# Side-chain swaps in a minibinder against a response regulator

The target is a response regulator from an unclassified Pararhizobium.

Target sequence: MSALNTPATFQSVLVLEDNFLIALEAEYILTSLGVETVHIASTIDEAMVIVDQHGLDFALLDVQLGNDNSFAFAALLKERGIPFGFCSGYGDGVSAPAALGNVPKISKPFDQQSFANALESIRDGA

Starting binder: SEAARLFRRVLERAAELFEFLAREGREEEVRQLDEFIERFFRRFEGEEDGDRRIRLARRYLDILESVIDAQ

Computed backbone of the complex, before any changes:
């Protein structure tokens, strides 16, 4: 196995995304990269339930959630020591607050290489 | 070409799902599907490599079929 991360590196991942088809695309890609379990949340409330019920290796957060953003939720994940990265929409240009630190960003539309790069960045702590 | 055939199949399955969701009154999901398909068009148009075009279309088709089967 030379090209993909091992399942032992990423067993349980949260995807916070309010567009159900985009969330399924993320799940498709993460599963193809060997992630064992992908949890999908369409709202912050759903995401909080998942955080409380499961040990998460990584969370992928859409920056925009309807009329709001995921930055407050990301700050909570940081407090809990859960690694995360952001997805931003095509051309939306929203920047994460500096207080959240240097975290991976994935531009939509997704591809497998962008996800693989983000997962490697989280593993390496860069 | 195979990419063109898969592109047409994506359009066909998307139209089927649009019609189903609209009949069910699921307006939010109709808007989300519209966004998803617009992204497909932009990506497919912008991709010059034939093999990557095929893989993109297969991914979108697989996702649409999964959603349709779950209905």
């Amino acid at each position: 196995m030379s090209a993909l991360n091992t399942p032992a590196t990423f067993q349980s991942v949260l995807v916070l995304e309010d567009n159900f088809l985009i969330a399924l695309e993320a799940e498709y890609i993460l599963t193809s990269l060997g992630v064992e379990t992908v949890h999908i949340a369409s709202t912050i409330d759903e995401a909080m339930v998942i955080v409380d019920q499961h040990g998460l290796d990584f969370a992928l957060l859409d920056v925009q959630l309807g009329n709001d953003n995921s930055f407050a939720f990301a700050a909570l994940l940081k407090e809990r020591g859960i690694p995360f990265g952001f997805c931003s929409g095509y051309g939306d240009g929203v920047s994460a607050p500096a207080a959240l630190g240097n975290v991976p960003k994935i531009s939509k539309p997704f591809d497998q290489q962008s996800f693989a790069n983000a997962l490697e960045s989280i593993r390496d702590g860069a | 070409s195979e990419a063109a055939r898969l592109f047409r199949r994506v359009l066909e399955r998307a139209a089927e799902l649009f019609e189903f969701l609209a009949r069910e009154g699921r307006e939010e999901e109709v808007r989300q599907l519209d966004e998803f398909i617009e992204r497909f068009f932009r990506r497919f148009e912008g991709e010059e490599d034939g093999d990557r075009r095929i893989r993109l279309a297969r991914r979108y088709l697989d996702i649409l079929e999964s959603v349709i089967d779950a209905q």

All structures here come from modelling, and every effect on binding is a prediction drawn from them, not a measurement.

## Leucine 33 to phenylalanine

What does an aromatic ring do at this position in the binder's second helix?

Predicted affinity falls, so the starting binder remains the working design. Binder Leu33 rests against target Leu21, whereas the variant cannot be placed reliably on the target. The ring may be too bulky for this hydrophobic contact.

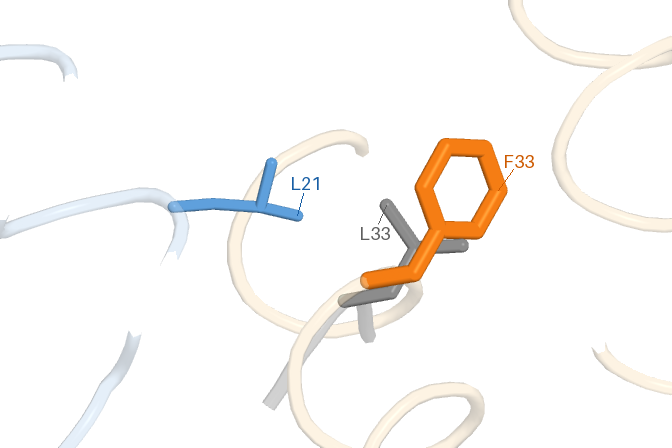
Leucine 33 to phenylalanine beside target Leu21, with the old side chain gray, the new one orange and the target blue. These views use one predicted model apiece and draw its polar contacts as dashes; some don't hold up in repeat predictions, and the text doesn't count them.

## Glutamate 29 to lysine, phenylalanine 36 to glycine

How does the binder fare with these two second-helix swaps?

It is expected to be a weaker binder. Originally, its Glu29 touches target Phe20 and its Phe36 touches target Leu21; the variant's placement is uncertain. Glycine removes a hydrophobic surface and may loosen the helix, though the charge reversal could also contribute.

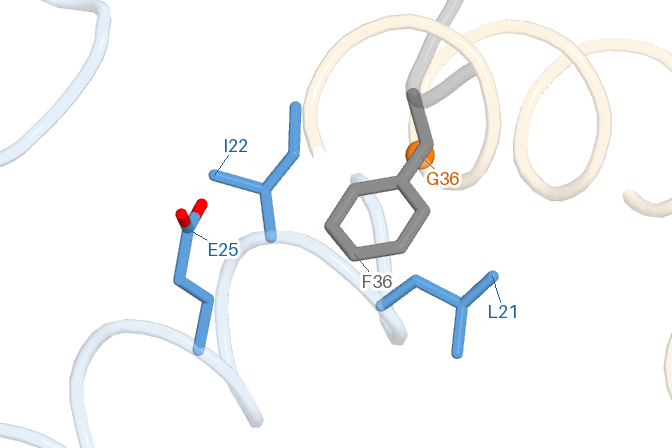
Phenylalanine 36 to glycine, with target Leu21, Ile22 and Glu25.

## Glutamate 29 to glutamine, glutamine 32 to lysine

What follows from making this stretch of the binder more positive?

Predicted affinity is lower. Binder Gln32 hydrogen-bonds to the backbone of target Asp18 and Phe20, and binder Glu29 also lies against Phe20. No dependable binding arrangement emerges for the variant. Lysine may be a poor substitute for the amide, but neither swap is tested alone.

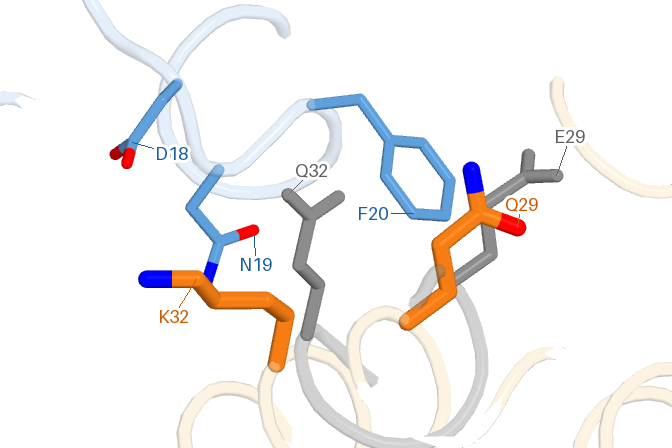
Glutamine 32 to lysine and glutamate 29 to glutamine, near target Asp18, Asn19 and Phe20.

## Glutamine 32 to glutamate, glutamate 35 to methionine, isoleucine 63 to lysine

Do these swaps across the binder's second and third helices help or hurt?

Predicted affinity decreases, and the variant's contacts are unresolved. Methionine cannot reproduce the hydrogen bond from binder Glu35 to target Asn19. The other swaps put charges where binder Gln32 meets the target backbone and binder Ile63 leans on target Glu25. Any of the three could be responsible.

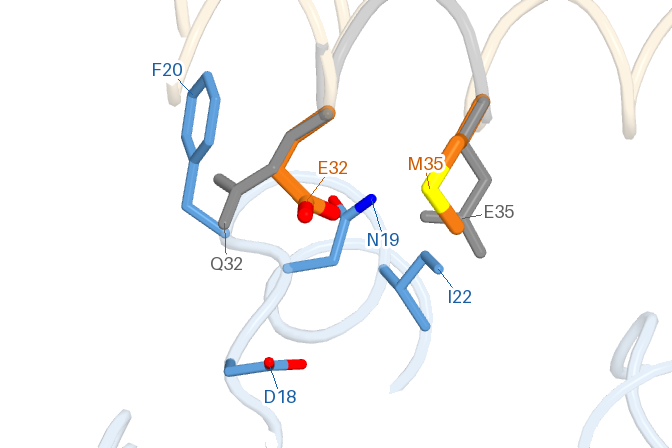
Glutamine 32 to glutamate and glutamate 35 to methionine, overlaid on the earlier pose beside target Asp18, Asn19, Phe20 and Ile22.

## Leucine 33 to tryptophan, glutamate 35 to methionine

What comes of more hydrophobic bulk on the binder's second helix?

This variant is expected to bind more weakly and is set aside. It has no trustworthy pose, so explanations are tentative: tryptophan may crowd target Leu21 where leucine fits, and methionine again gives up the hydrogen bond to target Asn19.

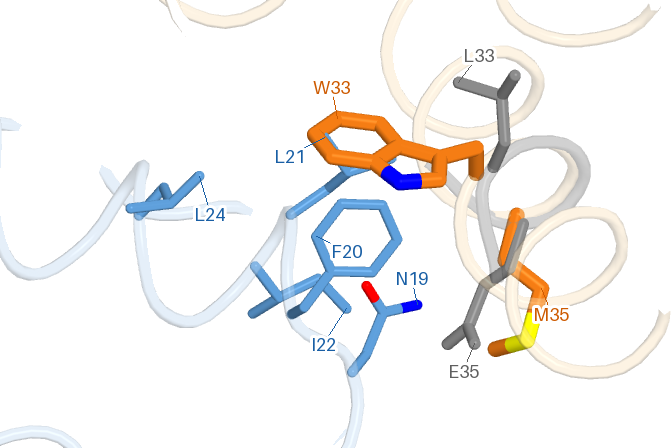
Glutamate 35 to methionine and leucine 33 to tryptophan, overlaid on the earlier pose near target Asn19, Leu21 and Ile22.

## Arginine 42 to glutamate, arginine 43 to alanine

What happens when the binder's second helix loses two neighboring arginines?

Predicted affinity rises sharply, and this becomes the working design. Binder Arg42 has no stable contact, and Glu42 only grazes target Tyr90. Binder Ala43 still touches target Pro109 but gives up arginine's salt bridge to target Glu25 and hydrogen bond to the target's Phe110 backbone.

Target Glu25 also loses its salt bridge with binder Arg39 while gaining contact with binder Phe36. These contacts do not readily explain the gain. Less crowding, or less positive charge near target Lys108, might account for it.

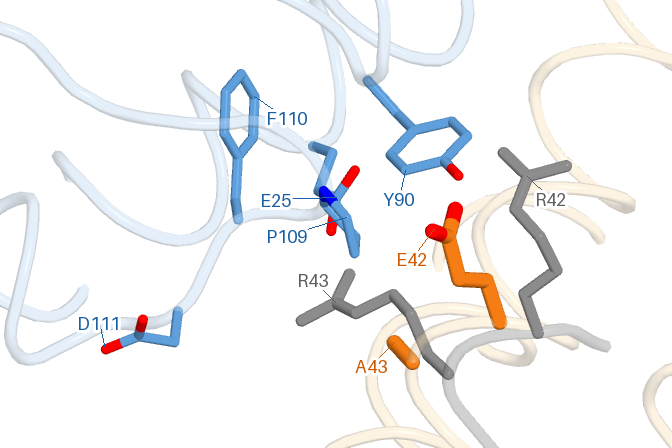
Arginine 43 to alanine and arginine 42 to glutamate, with target Glu25, Tyr90, Pro109 and Phe110.

## Glutamate 29 to aspartate, leucine 33 to isoleucine, isoleucine 63 to valine

How much do three conservative binder swaps matter?

Predicted affinity is far lower. Binder Asp29 keeps the contact with target Phe20, and Ile33 the one with target Leu21. Binder Val63 retains target Leu24 and Glu25 and adds Leu21. The contacts leave the loss unexplained, though aspartate and isoleucine generally favor helices less than the residues they replace.

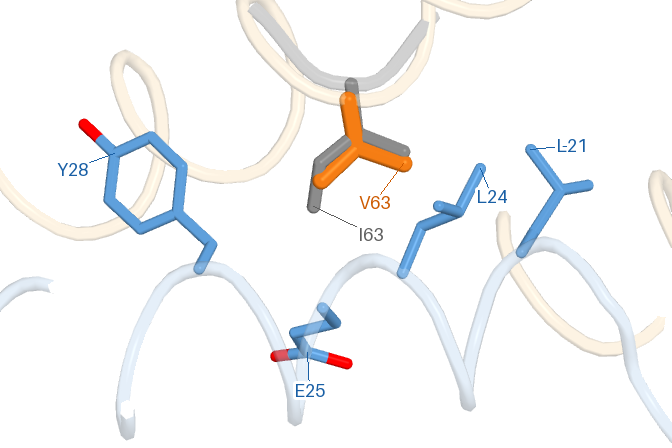
Isoleucine 63 to valine, with target Leu21, Leu24, Glu25 and Tyr28.

## Glutamine 32 to asparagine, aspartate 62 to alanine, isoleucine 63 to valine

What results from shortening these three binder side chains?

The variant is expected to be a stronger binder, and all three swaps are carried forward. Binder Asn32 keeps hydrogen bonds with target Asn19 and Phe20 but loses the one to Asp18. Binder Ala62 lies against target Tyr28 without aspartate's hydrogen bond, and Val63 still meets target Leu24 and Glu25. Elsewhere, binder Glu42 gains contact with target Pro109.

A small nonpolar group may suit the tyrosine ring better than a charge, but no single swap can be credited.

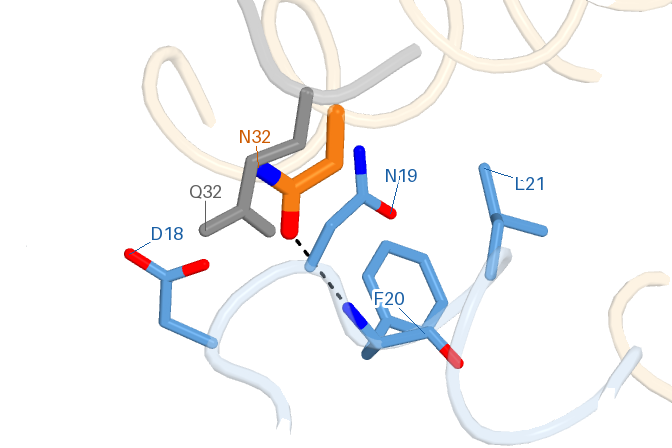
Glutamine 32 to asparagine, beside target Asp18, Asn19, Phe20 and Leu21.

## Glutamate 29 to arginine, phenylalanine 36 to arginine

How does the binder's second helix take arginines at these positions?

Predicted affinity falls steeply, with no clear binding pose. In the working design, Glu29 touches target Phe20, and Phe36 covers target Leu21, Ile22 and Glu25. A flexible, charged side chain probably suits that largely hydrophobic patch poorly, although the two swaps cannot be separated.

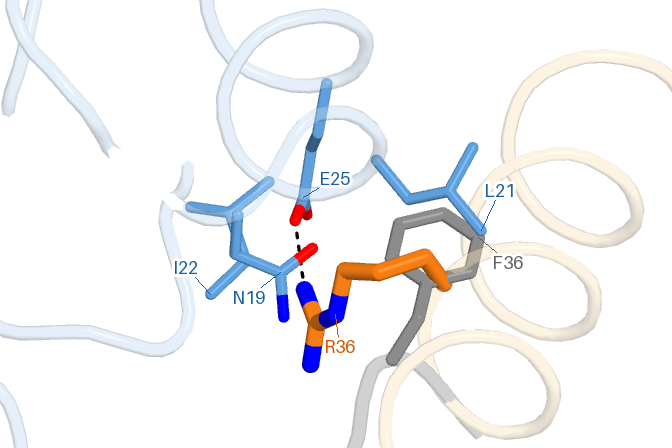
Phenylalanine 36 to arginine, with target Asn19, Leu21, Ile22 and Glu25.

## Leucine 33 to glycine, glutamate 35 to aspartate, phenylalanine 36 to leucine

What does trimming the middle of the binder's second helix do?

A much weaker binder is expected, and its position on the target is uncertain. The three original residues together cover target Leu21 and Ile22 and hydrogen-bond to target Asn19. Smaller ones may fall short of these partners, and glycine may also destabilize the helix.

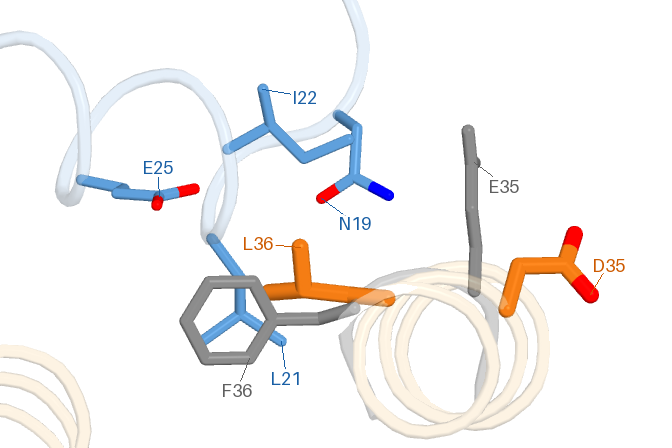
Phenylalanine 36 to leucine and glutamate 35 to aspartate, overlaid on the earlier pose near target Asn19, Leu21, Ile22 and Glu25.

## Alanine 62 to glycine

What is the effect of removing one methyl group from the binder's third helix?

Predicted affinity decreases greatly. Binder Ala62 sits against target Tyr28, while glycine makes no lasting contact. Binder Arg39 also loses target Ile22, and binder Glu42 loses target Pro109. Because this swap stands alone, it suggests that the methyl group matters, through packing, helix stability or both.

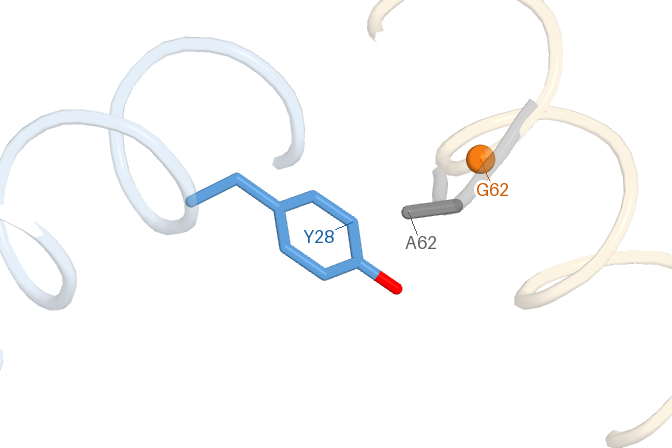
Alanine 62 to glycine, beside target Tyr28.

## Asparagine 32 to isoleucine

How does a branched hydrophobic residue fare at this binder position?

Predicted affinity is much lower, and the variant cannot be placed with confidence. Binder Asn32 lies against target Asn19 and hydrogen-bonds to the target's Phe20 backbone. Isoleucine has no polar group and branches close to its own backbone, so either chemistry or shape could be the obstacle.

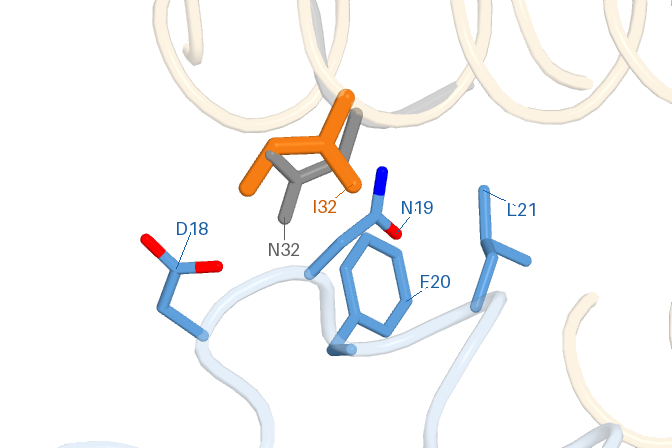
Asparagine 32 to isoleucine, overlaid on the earlier pose beside target Asp18, Asn19, Phe20 and Leu21.

## Alanine 15 to glycine, glutamate 28 to arginine

Do these swaps in the binder's first and second helices change anything?

Predicted affinity increases, and both join the working design. Neither original residue contacts the target consistently. Binder Gly15 does not either, Arg28 merely brushes target Asp18, and binder Arg39 loses contact with target Ile22. Replacing a negative charge with a positive one near that aspartate may help, but the contacts establish no cause.

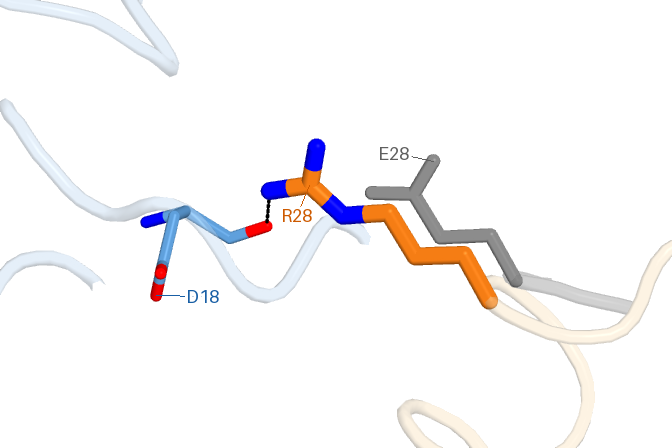
Glutamate 28 to arginine, near target Asp18.

## Glutamate 42 to arginine, tyrosine 60 to histidine

What if the binder regains Arg42 and takes a smaller ring in its third helix?

Predicted affinity falls. Binder Glu42 only skims target Pro109, whereas Arg42 packs against target Tyr90 and hydrogen-bonds to it. However, binder Tyr60 both touches and hydrogen-bonds to target Glu25, which His60 hardly reaches. Binder Glu29 and Asn32 also lose target Phe20. The new hydrogen bond apparently fails to offset the other changes.

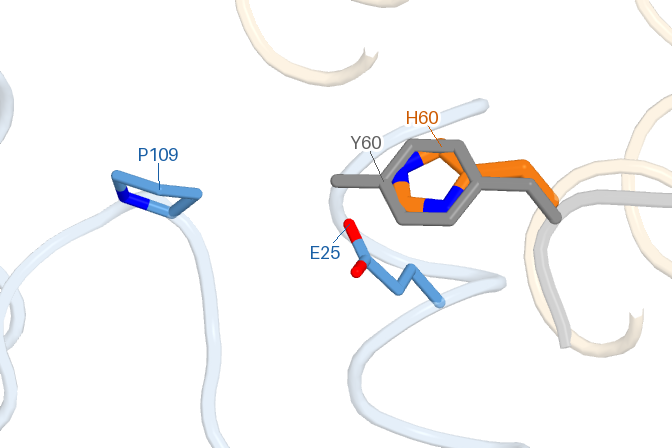
Tyrosine 60 to histidine, with target Glu25 and Pro109.

## Arginine 39 to tyrosine

What does exchanging a charge for a ring do here in the binder's second helix?

Predicted affinity is higher, and the swap is kept. Binder Arg39 touches target Lys108 and Pro109, bringing two positive charges close together. Tyr39 keeps both contacts without that pairing and adds target Ile22. Reduced repulsion and broader packing plausibly explain the gain, which comes even though binder Glu29 and Asn32 lose their contacts with target Phe20.

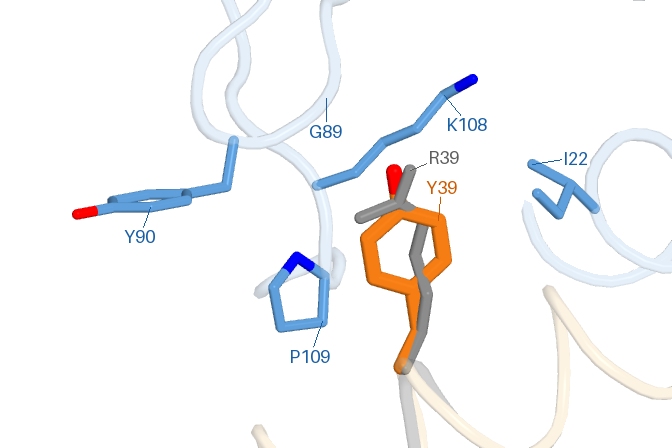
Arginine 39 to tyrosine, with target Ile22, Tyr90, Lys108 and Pro109.

## Tyrosine 60 to histidine, valine 63 to tyrosine

How does the binder respond to this pair of third-helix swaps?

It is expected to bind far more weakly. Binder His60 again loses the hydrogen bond to target Glu25. Binder Tyr63 hydrogen-bonds to that glutamate and to the target's Leu24 backbone, but lacks valine's contact with target Leu21.

The pose shifts: binder Tyr39 gains target Glu25 and Phe110, while Leu33 leaves target Leu21 and Arg59 stops packing against target Glu25 and Ile29. The larger residue at binder position 63 may be pushing the helices out of place.

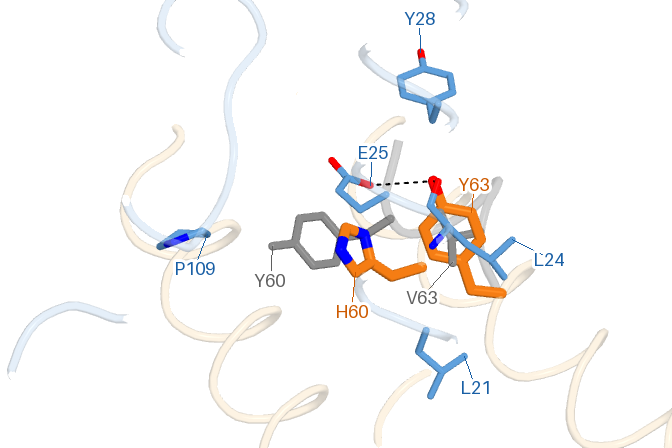
Valine 63 to tyrosine and tyrosine 60 to histidine, near target Leu21, Leu24 and Glu25.

## Tyrosine 39 to aspartate, tyrosine 60 to arginine

What happens when charged residues replace these two binder tyrosines?

Predicted affinity decreases sharply. Binder Arg60 forms a salt bridge with target Glu25 in place of tyrosine's hydrogen bond, but Asp39 loses target Lys108 and Pro109 and scarcely reaches Ile22. Contacts with target Phe20 return, while binder Glu35, Glu42 and Val63 each lose packing. Lost aromatic surface probably outweighs the new charge pair, though neither swap is isolated.

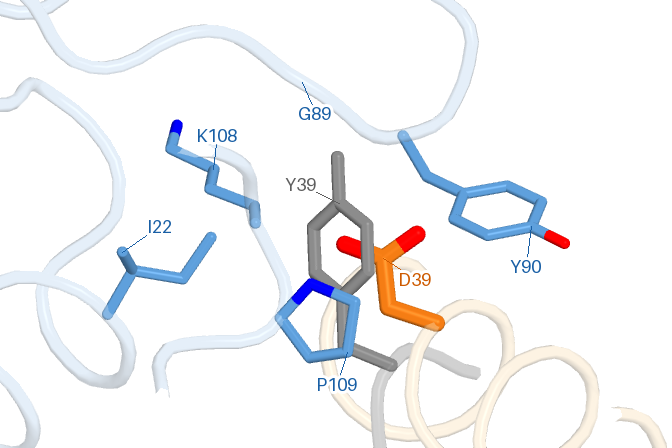
Tyrosine 39 to aspartate, with target Ile22, Tyr90, Lys108 and Pro109.

## Leucine 17 to alanine, phenylalanine 36 to leucine, arginine 58 to histidine

Where does one swap in each binder helix lead?

Predicted affinity is far lower. Binder Leu36 keeps target Leu21 and Ile22 but loses phenylalanine's reach to Glu25, while binder Asn32 gains target Leu21. Before and after, binder position 17 has no persistent contact and position 58 only grazes target Tyr28. The missing ring may matter, as may altered packing within the binder.

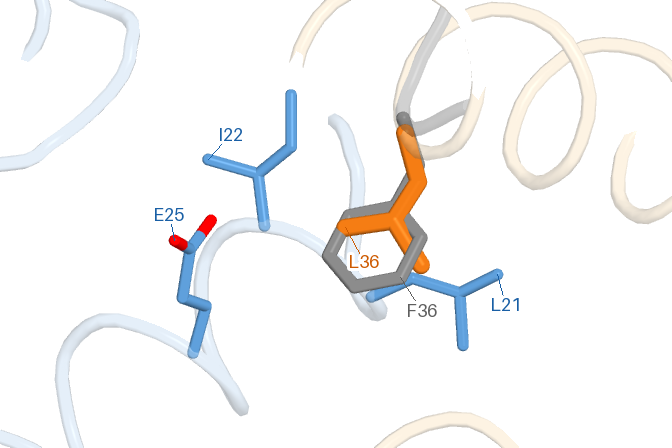
Phenylalanine 36 to leucine, with target Leu21, Ile22 and Glu25.

## Phenylalanine 36 to leucine, arginine 59 to tyrosine

What if the binder's second helix gives up a ring and its third gains one?

Predicted affinity falls a long way, and no reliable pose emerges. Binder Arg59 lies across target Glu25, Tyr28 and Ile29, forming a salt bridge with that glutamate and a hydrogen bond to the target's Phe110 backbone. Tyrosine cannot supply the charge, but binder Leu36 appears in other much weaker predictions and may share responsibility.

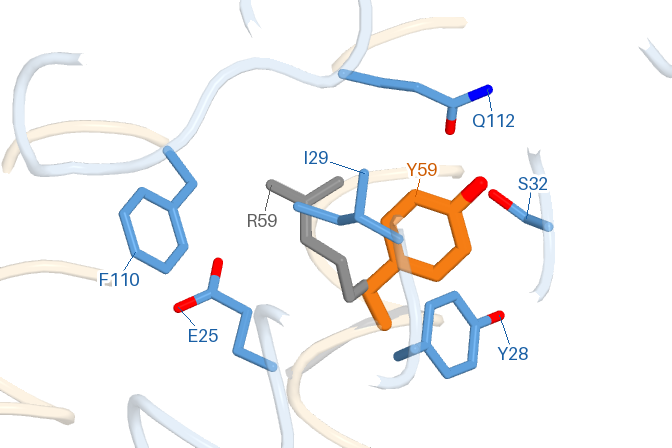
Arginine 59 to tyrosine, overlaid on the earlier pose near target Glu25, Tyr28, Ile29 and Phe110.

## The final design and the target's preferences

The best design overall is the working design reached with arginine 39 to tyrosine, and its predicted affinity is far higher than the starting binder's. It also carries Gly15, Arg28, Asn32, Glu42, Ala43, Ala62 and Val63, and its interface is modelled with confidence.

Final binder: SEAARLFRRVLERAGELFEFLAREGREREVRNLDEFIEYFFEAFEGEEDGDRRIRLARRYLAVLESVIDAQ

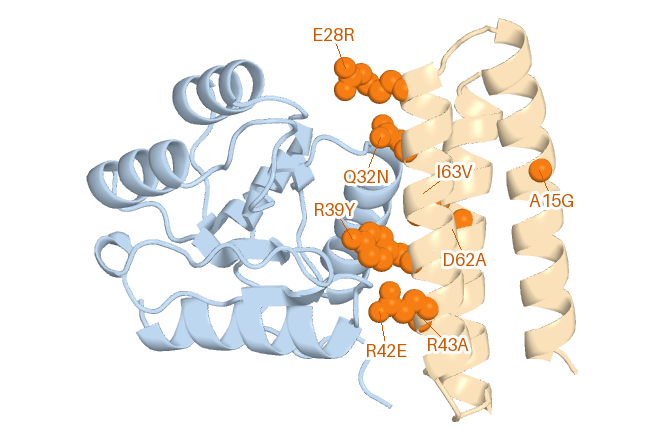
The final complex, with the target pale blue, the binder pale orange and side chains that differ from the start as orange spheres.

The predictions favor a closely fitted hydrophobic center, with binder Leu33, Phe36, Val63 and Val67 gathered around target Leu21. Beside it, they favor an uncharged aromatic residue at binder position 39, spanning target Ile22, Lys108 and Pro109. Binder Glu42 and Ala43 together do better near that proline than two arginines, and alanine at binder position 62 suits target Tyr28.

The favored polar contacts center on two target residues. Asn19 meets a small amide residue at binder position 32 and a glutamate at 35. Glu25 takes a salt bridge from binder Arg59 and a hydrogen bond from binder Tyr60. Single swaps support the choices at binder positions 32, 33, 39 and 62, while the others rest on combined swaps or modelled contacts alone.

The predictions argue against large rings at binder positions 33 and 63, isoleucine at 32, smaller or charged residues at 36, a charge at 39, and glycine where a side chain touches the target. Extra hydrogen bonds and salt bridges are a poor guide by themselves, since several variants gain one while predicted affinity falls.